# Mutational analysis of a minibinder against an Actinomycetes nucleotidyltransferase

The target is a nucleotidyltransferase from Actinomycetes.

Target sequence: MADIYERLVFDAPHQNAREILFSALNSYLGAVARIIPSGRAWIGGQFITRTPDVPSGLDVVLIPDDWGSLKRMTGRVRDALYGLLTLRGVIVGQPAMYLDQVQPVGGLLDGFLCFPGDEETWANTWSYEGRRGFPEVVW

Starting binder sequence: SELARLVREAVEAGDEAEVRRLVRDMLRNPRDDLVAFFFLNRVSGLGRTFPSPLDLARDFLDFADRF

Computed backbone of the complex, before any changes:
Amino acid sequence: MADIYERLVFDAPHQNAREILFSALNSYLGAVARIIPSGRAWIGGQFITRTPDVPSGLDVVLIPDDWGSLKRMTGRVRDALYGLLTLRGVIVGQPAMYLDQVQPVGGLLDGFLCFPGDEETWANTWSYEGRRGFPEVVW
Amino acid sequence: SELARLVREAVEAGDEAEVRRLVRDMLRNPRDDLVAFFFLNRVSGLGRTFPSPLDLARDFLDFADRF
């Protein structure tokens, strides 16, 4: 987390707005760690750019170490996990059916879950044009 | 699992009305354990869309077999 602050918040365009996003990220990862004991997170969105504009938000991809334990979660723990994850809208055609999008943390960020074997897909999607790095947080 | 079994039976029987009913139920109850993981993986993660309820049902079964 200190490296993220130094690279993306300190002396960056709109530092005050970036400090709010950083605080949200830190609190979010704290909540995640209470539910997922160990893993990695990849950080994305406008937050990880040095755009001269106010960054619109940040995205988090969660990469749990122990999928077996995650799959066995039930009850309130399972509900808490779902509250930390974005559910994108679902569209089904013919006949048309919909599921509206749900976002965690009042829309301050999006949280995604990287399923086993999907790590390269996420890395490729988030490496804009294949050249953009993204921060990793390990806990 | 019980849901995966019901979906597979409806798909194998060619029962389009039952497939539509089951898919509608998934969309109305998106936080059921297996359904939630399916949407989190295939929609939120992979960005998939579904031309028909049968396409969603088939993708759900593929997810269920791997999950």

All structures and binding effects described here are predicted computationally, not measured.

## 1. L27Y/N41R

In the starting binder, L27 on helix 2 rests against target V90 and M97, while N41 on helix 3 touches target F115 and hydrogen-bonds to D118. L27Y/N41R is predicted to impair binding. The mutant cannot be placed reliably on the target, leaving the cause open.

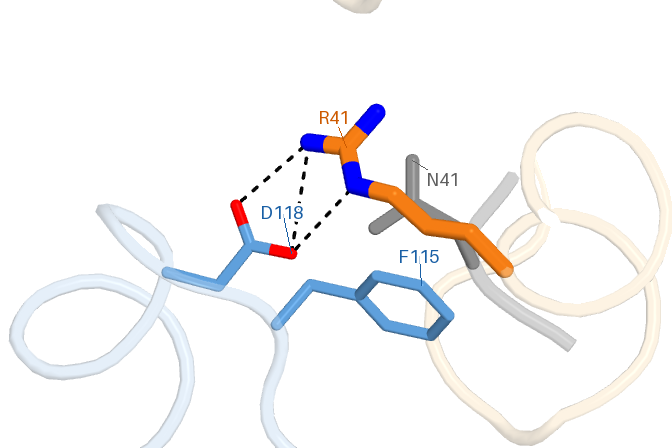
N41R beside target F115 and D118, with the old side chain gray, the new one orange and target residues blue. Each close-up shows one of several predicted models, with close polar atoms joined by dashes; the text goes by what most predictions agree on, which may be fewer bonds.

## 2. F37A/F39Y

F37A/F39Y alters two helix 3 rings: F37 contacts target L70 and F115, and F39 contacts target L87, V90 and L99. Predicted binding is severely impaired. No dependable structure emerges, but removing one ring and adding a hydroxyl to the other may disrupt hydrophobic packing.

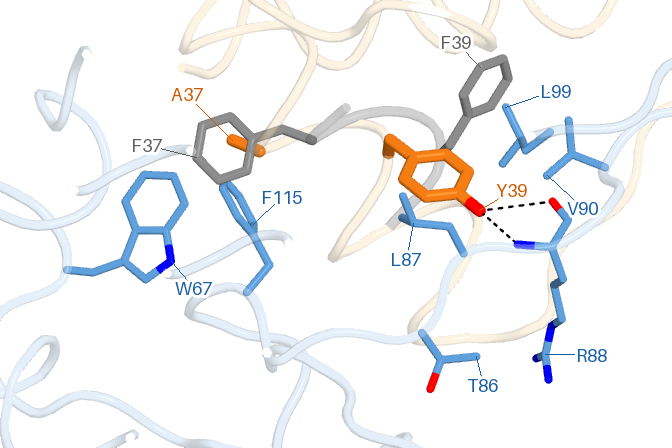
F37A/F39Y with target L87, V90, L99 and F115.

## 3. L40Y/F63Y

Tyrosines replace binder L40, which lies against target Y82, L85 and F115, and F63, which reaches target F115 from helix 4. The pair is predicted to impair binding. The new contacts are uncertain, though burying hydroxyls on this largely nonpolar surface could be costly.

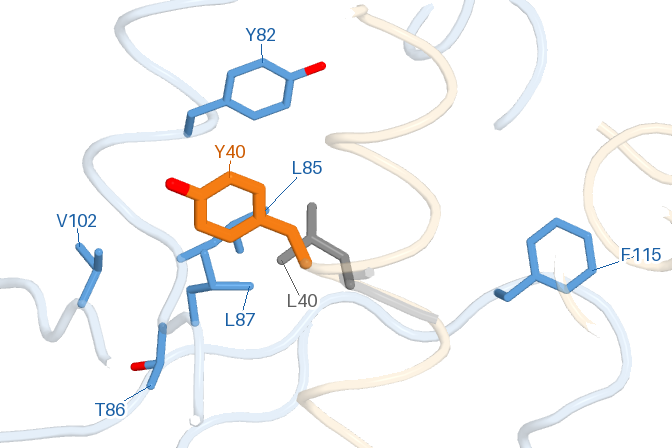
L40Y near target Y82, L85 and F115.

## 4. R20F/F37D

R20F changes a helix 2 residue touching target P95, and F37D replaces the ring beside target L70 and F115. Together they are predicted to impair binding greatly. The bound arrangement is unresolved, but a carboxylate is probably a poor match for these hydrophobic neighbors.

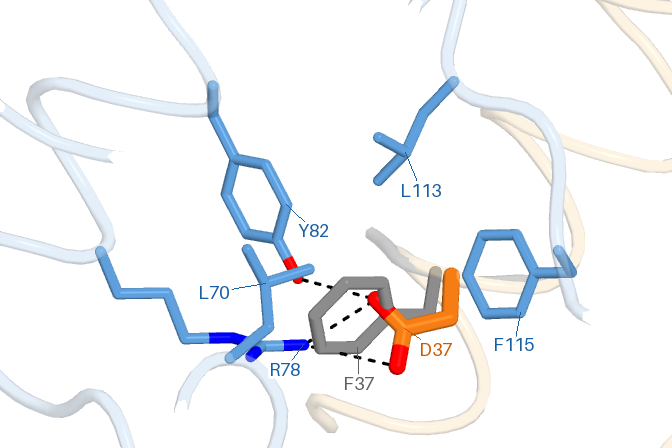
F37D with target L70, Y82 and F115.

## 5. V23I/L27I/F39H/V43F

These mutations span helices 2 and 3, where binder V23 grazes target M97, and binder L27, F39 and V43 all meet target V90. The combination impairs predicted binding. With no trustworthy pose, one can only infer that altered shapes and a more polar histidine fit this patch less well.

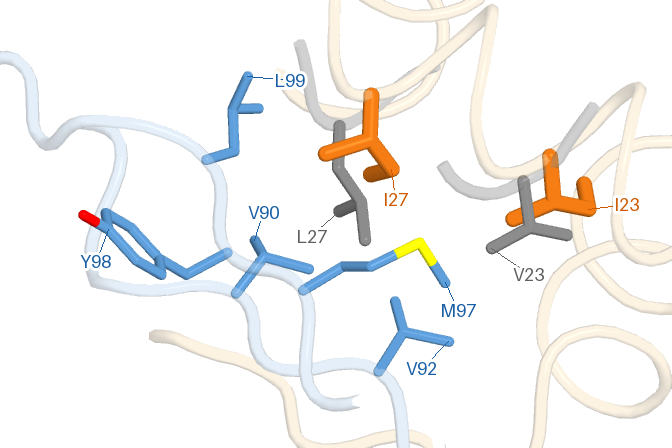
V23I/L27I near target V90, V92 and M97.

## 6. F50L/F67W

F50L/F67W changes two binder loop residues. F50 covers target V90 and V92 and shares a backbone hydrogen bond with G93, while the terminal F67 leans on target K71 and F115. The mutations are predicted to impair binding. Their contacts are undetermined, but both remain hydrophobic, suggesting that size or shape matters.

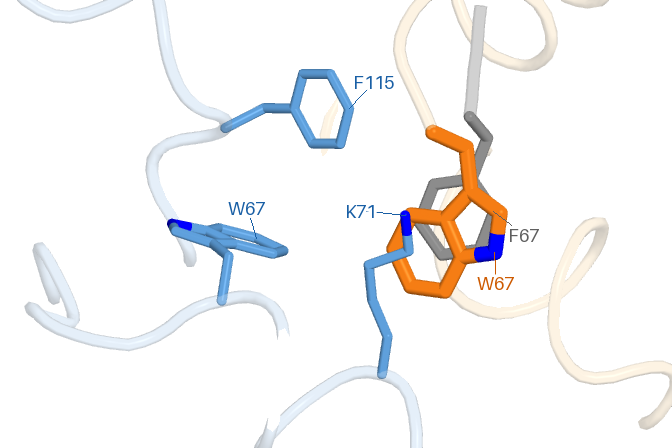
F67W beside target W67, K71 and F115.

## 7. F37D/F39W/S44W/F50Q

This mutant replaces the binder's F37, F39 and F50, which face hydrophobic target residues including F115 and V90, along with helix 3's S44, which hydrogen-bonds to target T86 and R88. Modelled binding is impaired. No convincing complex results, perhaps because polar replacements and bulky tryptophans disturb the packing.

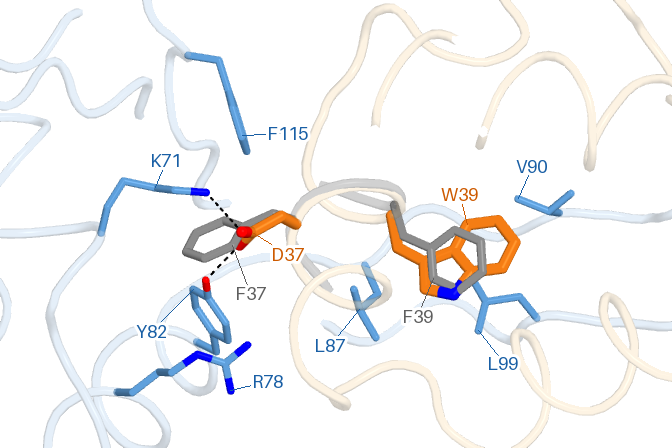
F37D/F39W with target Y82, L87, V90 and F115.

## 8. F37G/F67D

F37G/F67D removes two binder rings that both touch target F115. The predicted impairment is large. Although the geometry is unclear, lost hydrophobic contact is a plausible cause, and glycine may also destabilize helix 3.

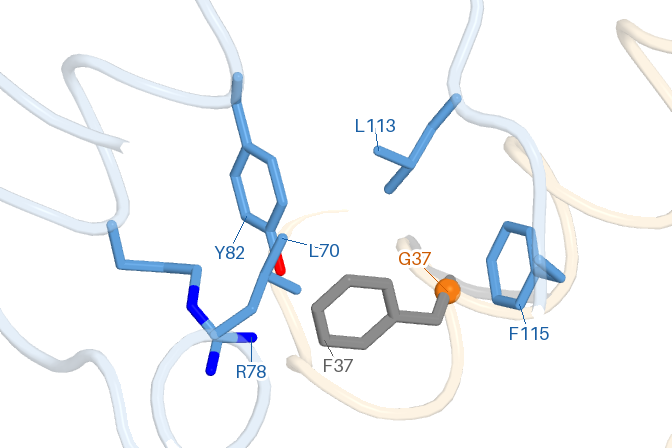
F37G laid onto the earlier design's pose, near target L70 and F115.

## 9. R20A/L40K

R20A shortens the side chain touching target P95, while L40K puts a charge where leucine meets target Y82, L85 and F115. This is predicted to impair binding. Lysine's placement is uncertain, but burying its charge would probably be unfavorable.

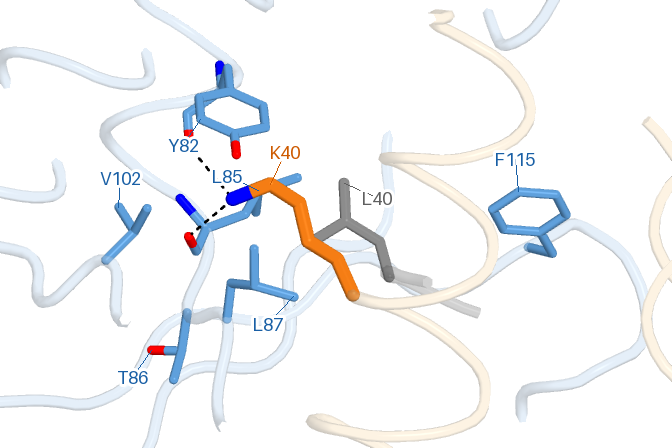
L40K near target Y82, L85 and F115.

## 10. L27V/F37Y

L27V trims the side chain against target V90 and M97, and F37Y adds a hydroxyl beside target L70 and F115. The mutant shows impaired predicted binding. It yields no reliable pose, and the two effects cannot be separated.

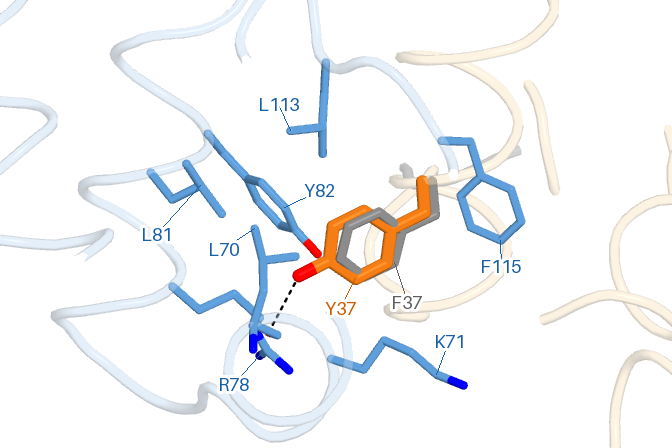
F37Y with target L70, Y82 and F115.

## 11. V43A/S44G

V43A/S44G shrinks neighboring helix 3 residues, the first touching target V90 and the second bonding to target T86 and R88. It is predicted to impair binding. The interface is poorly defined, and reduced packing or a more flexible helix could be responsible.

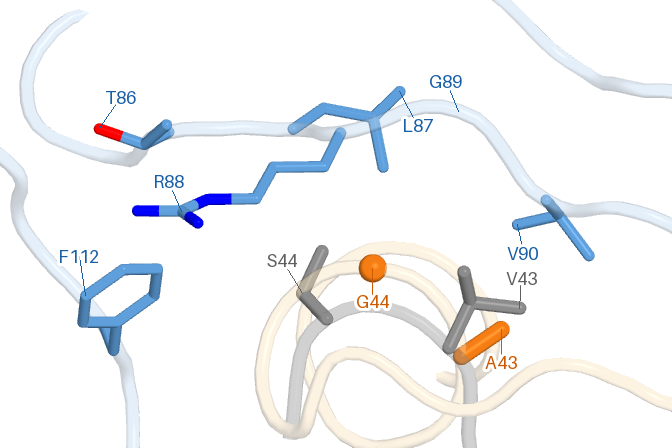
V43A/S44G beside target T86, R88 and V90.

## 12. L27T/F67Y

L27T/F67Y introduces hydroxyls where binder L27 meets target V90 and M97 and binder F67 meets target K71 and F115. Computed binding is impaired. New contacts cannot be assigned, though the short, β-branched threonine may suit helix 2 poorly.

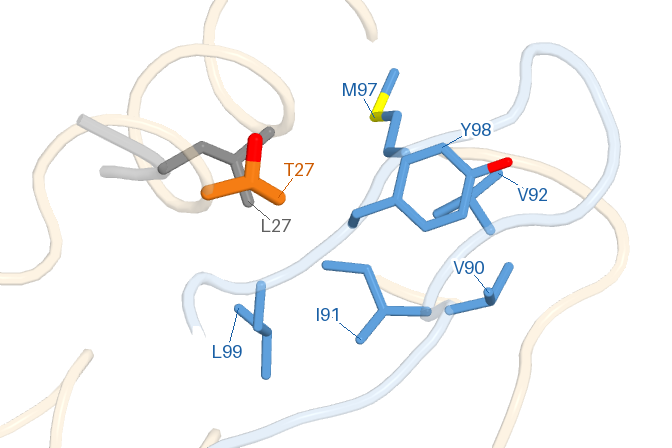
L27T near target V90, M97 and L99.

## 13. F39I/L40V

F39I/L40V changes adjacent binder residues that together cover target Y82, L85, L87, V90, L99 and F115. It is predicted to impair binding sharply, so the starting sequence remains the best design so far. No credible pose is available, but smaller, β-branched side chains could compromise both packing and helix 3.

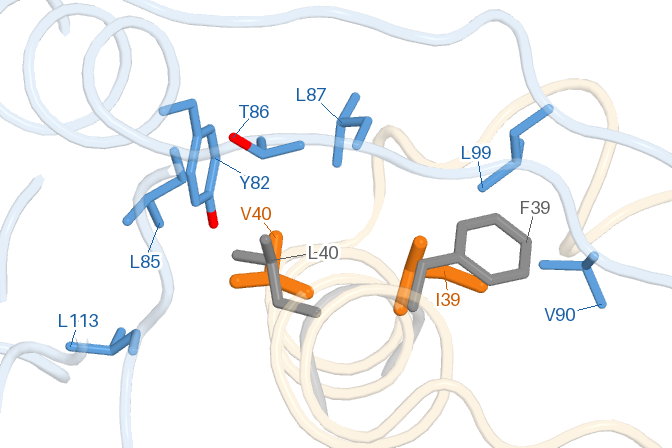
F39I/L40V with target Y82, L85, L87 and V90.

## 14. L27Y/G45W

L27Y enlarges the residue against target V90 and M97, and G45W adds an indole where helix 3 only brushes target W122. The pair is predicted to improve binding and is carried forward.

Binder Y27 hydrogen-bonds to the target's V90 backbone and contacts its V90, V92, M97, Y98 and L99. Binder W45 meets target F112, W122 and T125. The binder also shifts: L34 gains target K71, R78 and Y82, D33 loses its salt bridge to target R78, and F37 leaves target L70. Broader hydrophobic contact may explain the gain. L27Y also appears in mutant 1, so its partner mutation evidently matters.

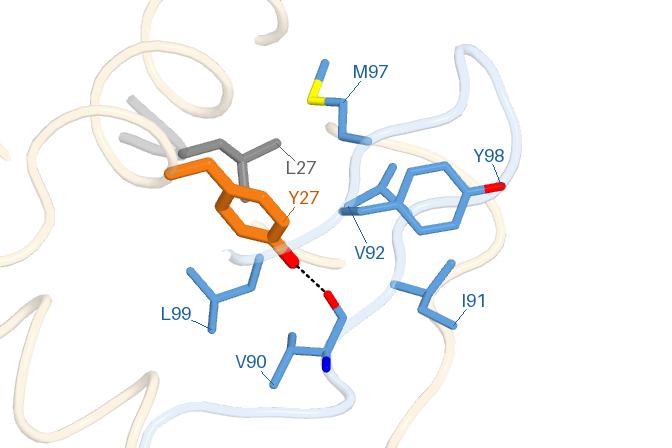
L27Y with target V90, V92, M97, Y98 and L99.

## 15. S44Y/R48E

In the shifted pose, binder S44 touches target L87 and bonds to the R88 backbone, while binder loop residue R48 shares a backbone hydrogen bond with target I91. S44Y/R48E is predicted to impair binding and is dropped. Y44 hydrogen-bonds to target D110 and reaches F112, but E48 makes no stable contact, and binder N41 loses target L85 and F112. The tyrosine may crowd N41 out.

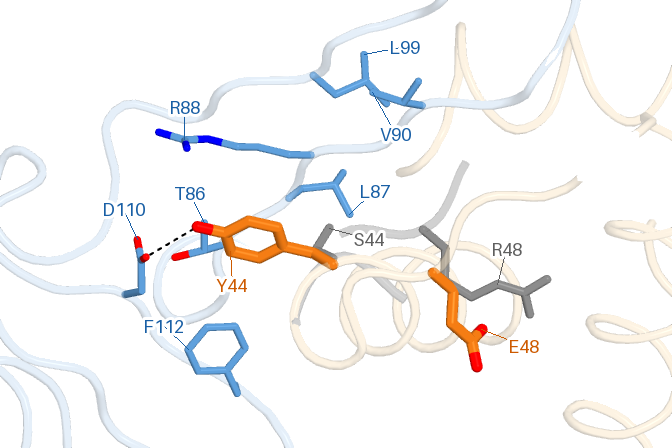
S44Y/R48E near target R88, D110 and F112.

## 16. Y27L/F38I

Y27L restores leucine where tyrosine bonds to the target's V90 backbone. F38I shrinks a helix 3 residue lying among target W67, L70, L81, L85 and L113. Predicted binding improves, making this the best design so far.

Binder L27 keeps target M97 and L99, I38 keeps target W67 and L113, and binder R31 gains a salt bridge to target D79. Both mutated residues touch less of the target, so their own contacts do not explain the improvement. Smaller side chains may let neighboring regions settle.

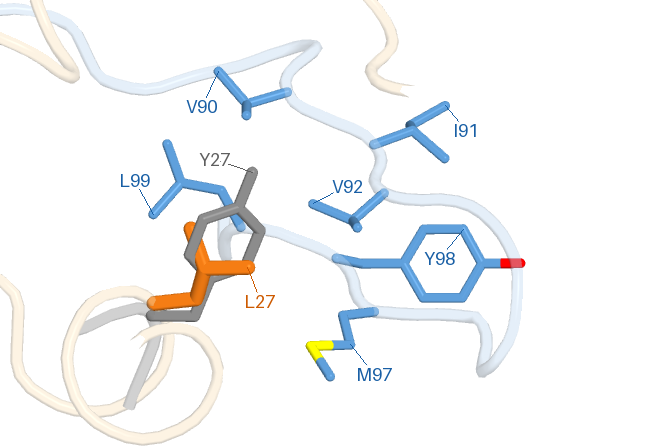
Y27L beside target V90, M97 and L99.

## 17. F37Y/F67Y

F37Y/F67Y adds hydroxyls to binder F37, now against target Y82, L85 and L87, and to F67, still against target K71 and F115. Predicted binding is essentially unchanged, and neither mutation is kept. Both rings retain their contacts, and Y37 hydrogen-bonds to the target backbone at Y82 and L85. These bonds may merely repay the cost of desolvating the hydroxyl.

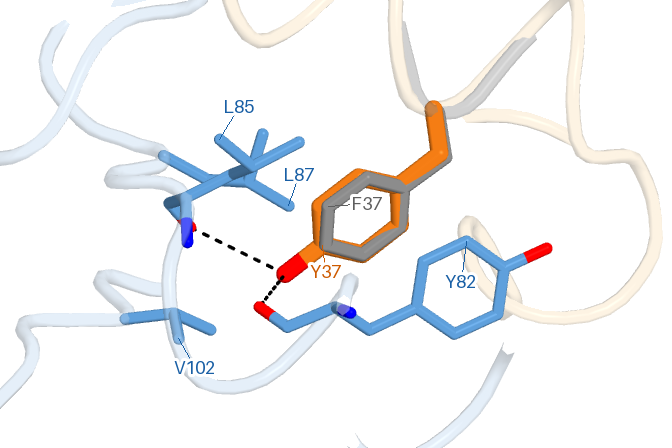
F37Y with target Y82, L85 and L87.

## 18. E2R/D33S/S44A/W45G

E2R changes a helix 1 residue without lasting target contact, and D33S a loop residue that skims target Y82. S44A removes the hydroxyl bonded to target R88, and W45G the indole against target F112, T121 and W122. The set is predicted to improve binding and is retained.

R2 stays off the interface, while S33 and A44 touch it only lightly. The G45 backbone hydrogen-bonds to target W126, binder L46 gains target T121 and W122, and the binder's R31 backbone bonds to target Y82. Removing tryptophan may let helix 3 approach more closely, although no single mutation can be credited.

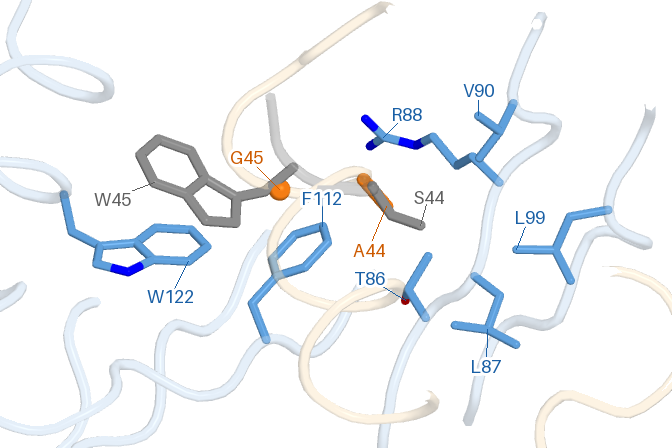
S44A/W45G near target R88, F112 and W122.

## The final design and what the target favors

Mutant 18 is the best design overall: SRLARLVREAVEAGDEAEVRRLVRDMLRNPRDSLVAFIFLNRVAGLGRTFPSPLDLARDFLDFADRF

It is predicted to bind far better than the starting design, with a confidently modelled interface. Its net mutations are E2R/D33S/F38I/S44A, since L27Y and G45W are both reversed.

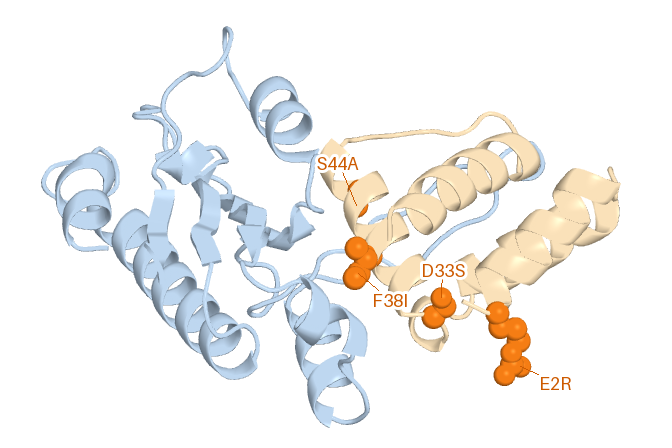
The final complex, with the target pale blue, the binder pale orange and side chains that differ from the start as orange spheres.

The predictions favor a hydrophobic interface centered on binder helix 3. This means an aromatic ring at 37 against target Y82, L85 and L87, with aliphatic side chains at 34, 38, 40 and 46 facing target Y82, W67, L99 and W122, respectively. On the flanks, binder L27 and P53 cover target M97, and binder F63 and F67 cover target F115.

Polar contacts complete the modelled fit. Binder N41 hydrogen-bonds to the target backbone at T86, G111 and L113. The binder's arginines pair with target acids, R31 with D79 and both R42 and R66 with D118. Small residues at binder positions 44 and 45 suit the final pose.

Because every mutant combines changes, the cautions are inferences. The predictions disfavor small or acidic residues at binder position 37, bulky rings at 44, β-branched residues at 27, and the replacements tried for F39 and L40 in the starting design. They appear to reward the fit of the whole interface more than extra contacts at any one residue.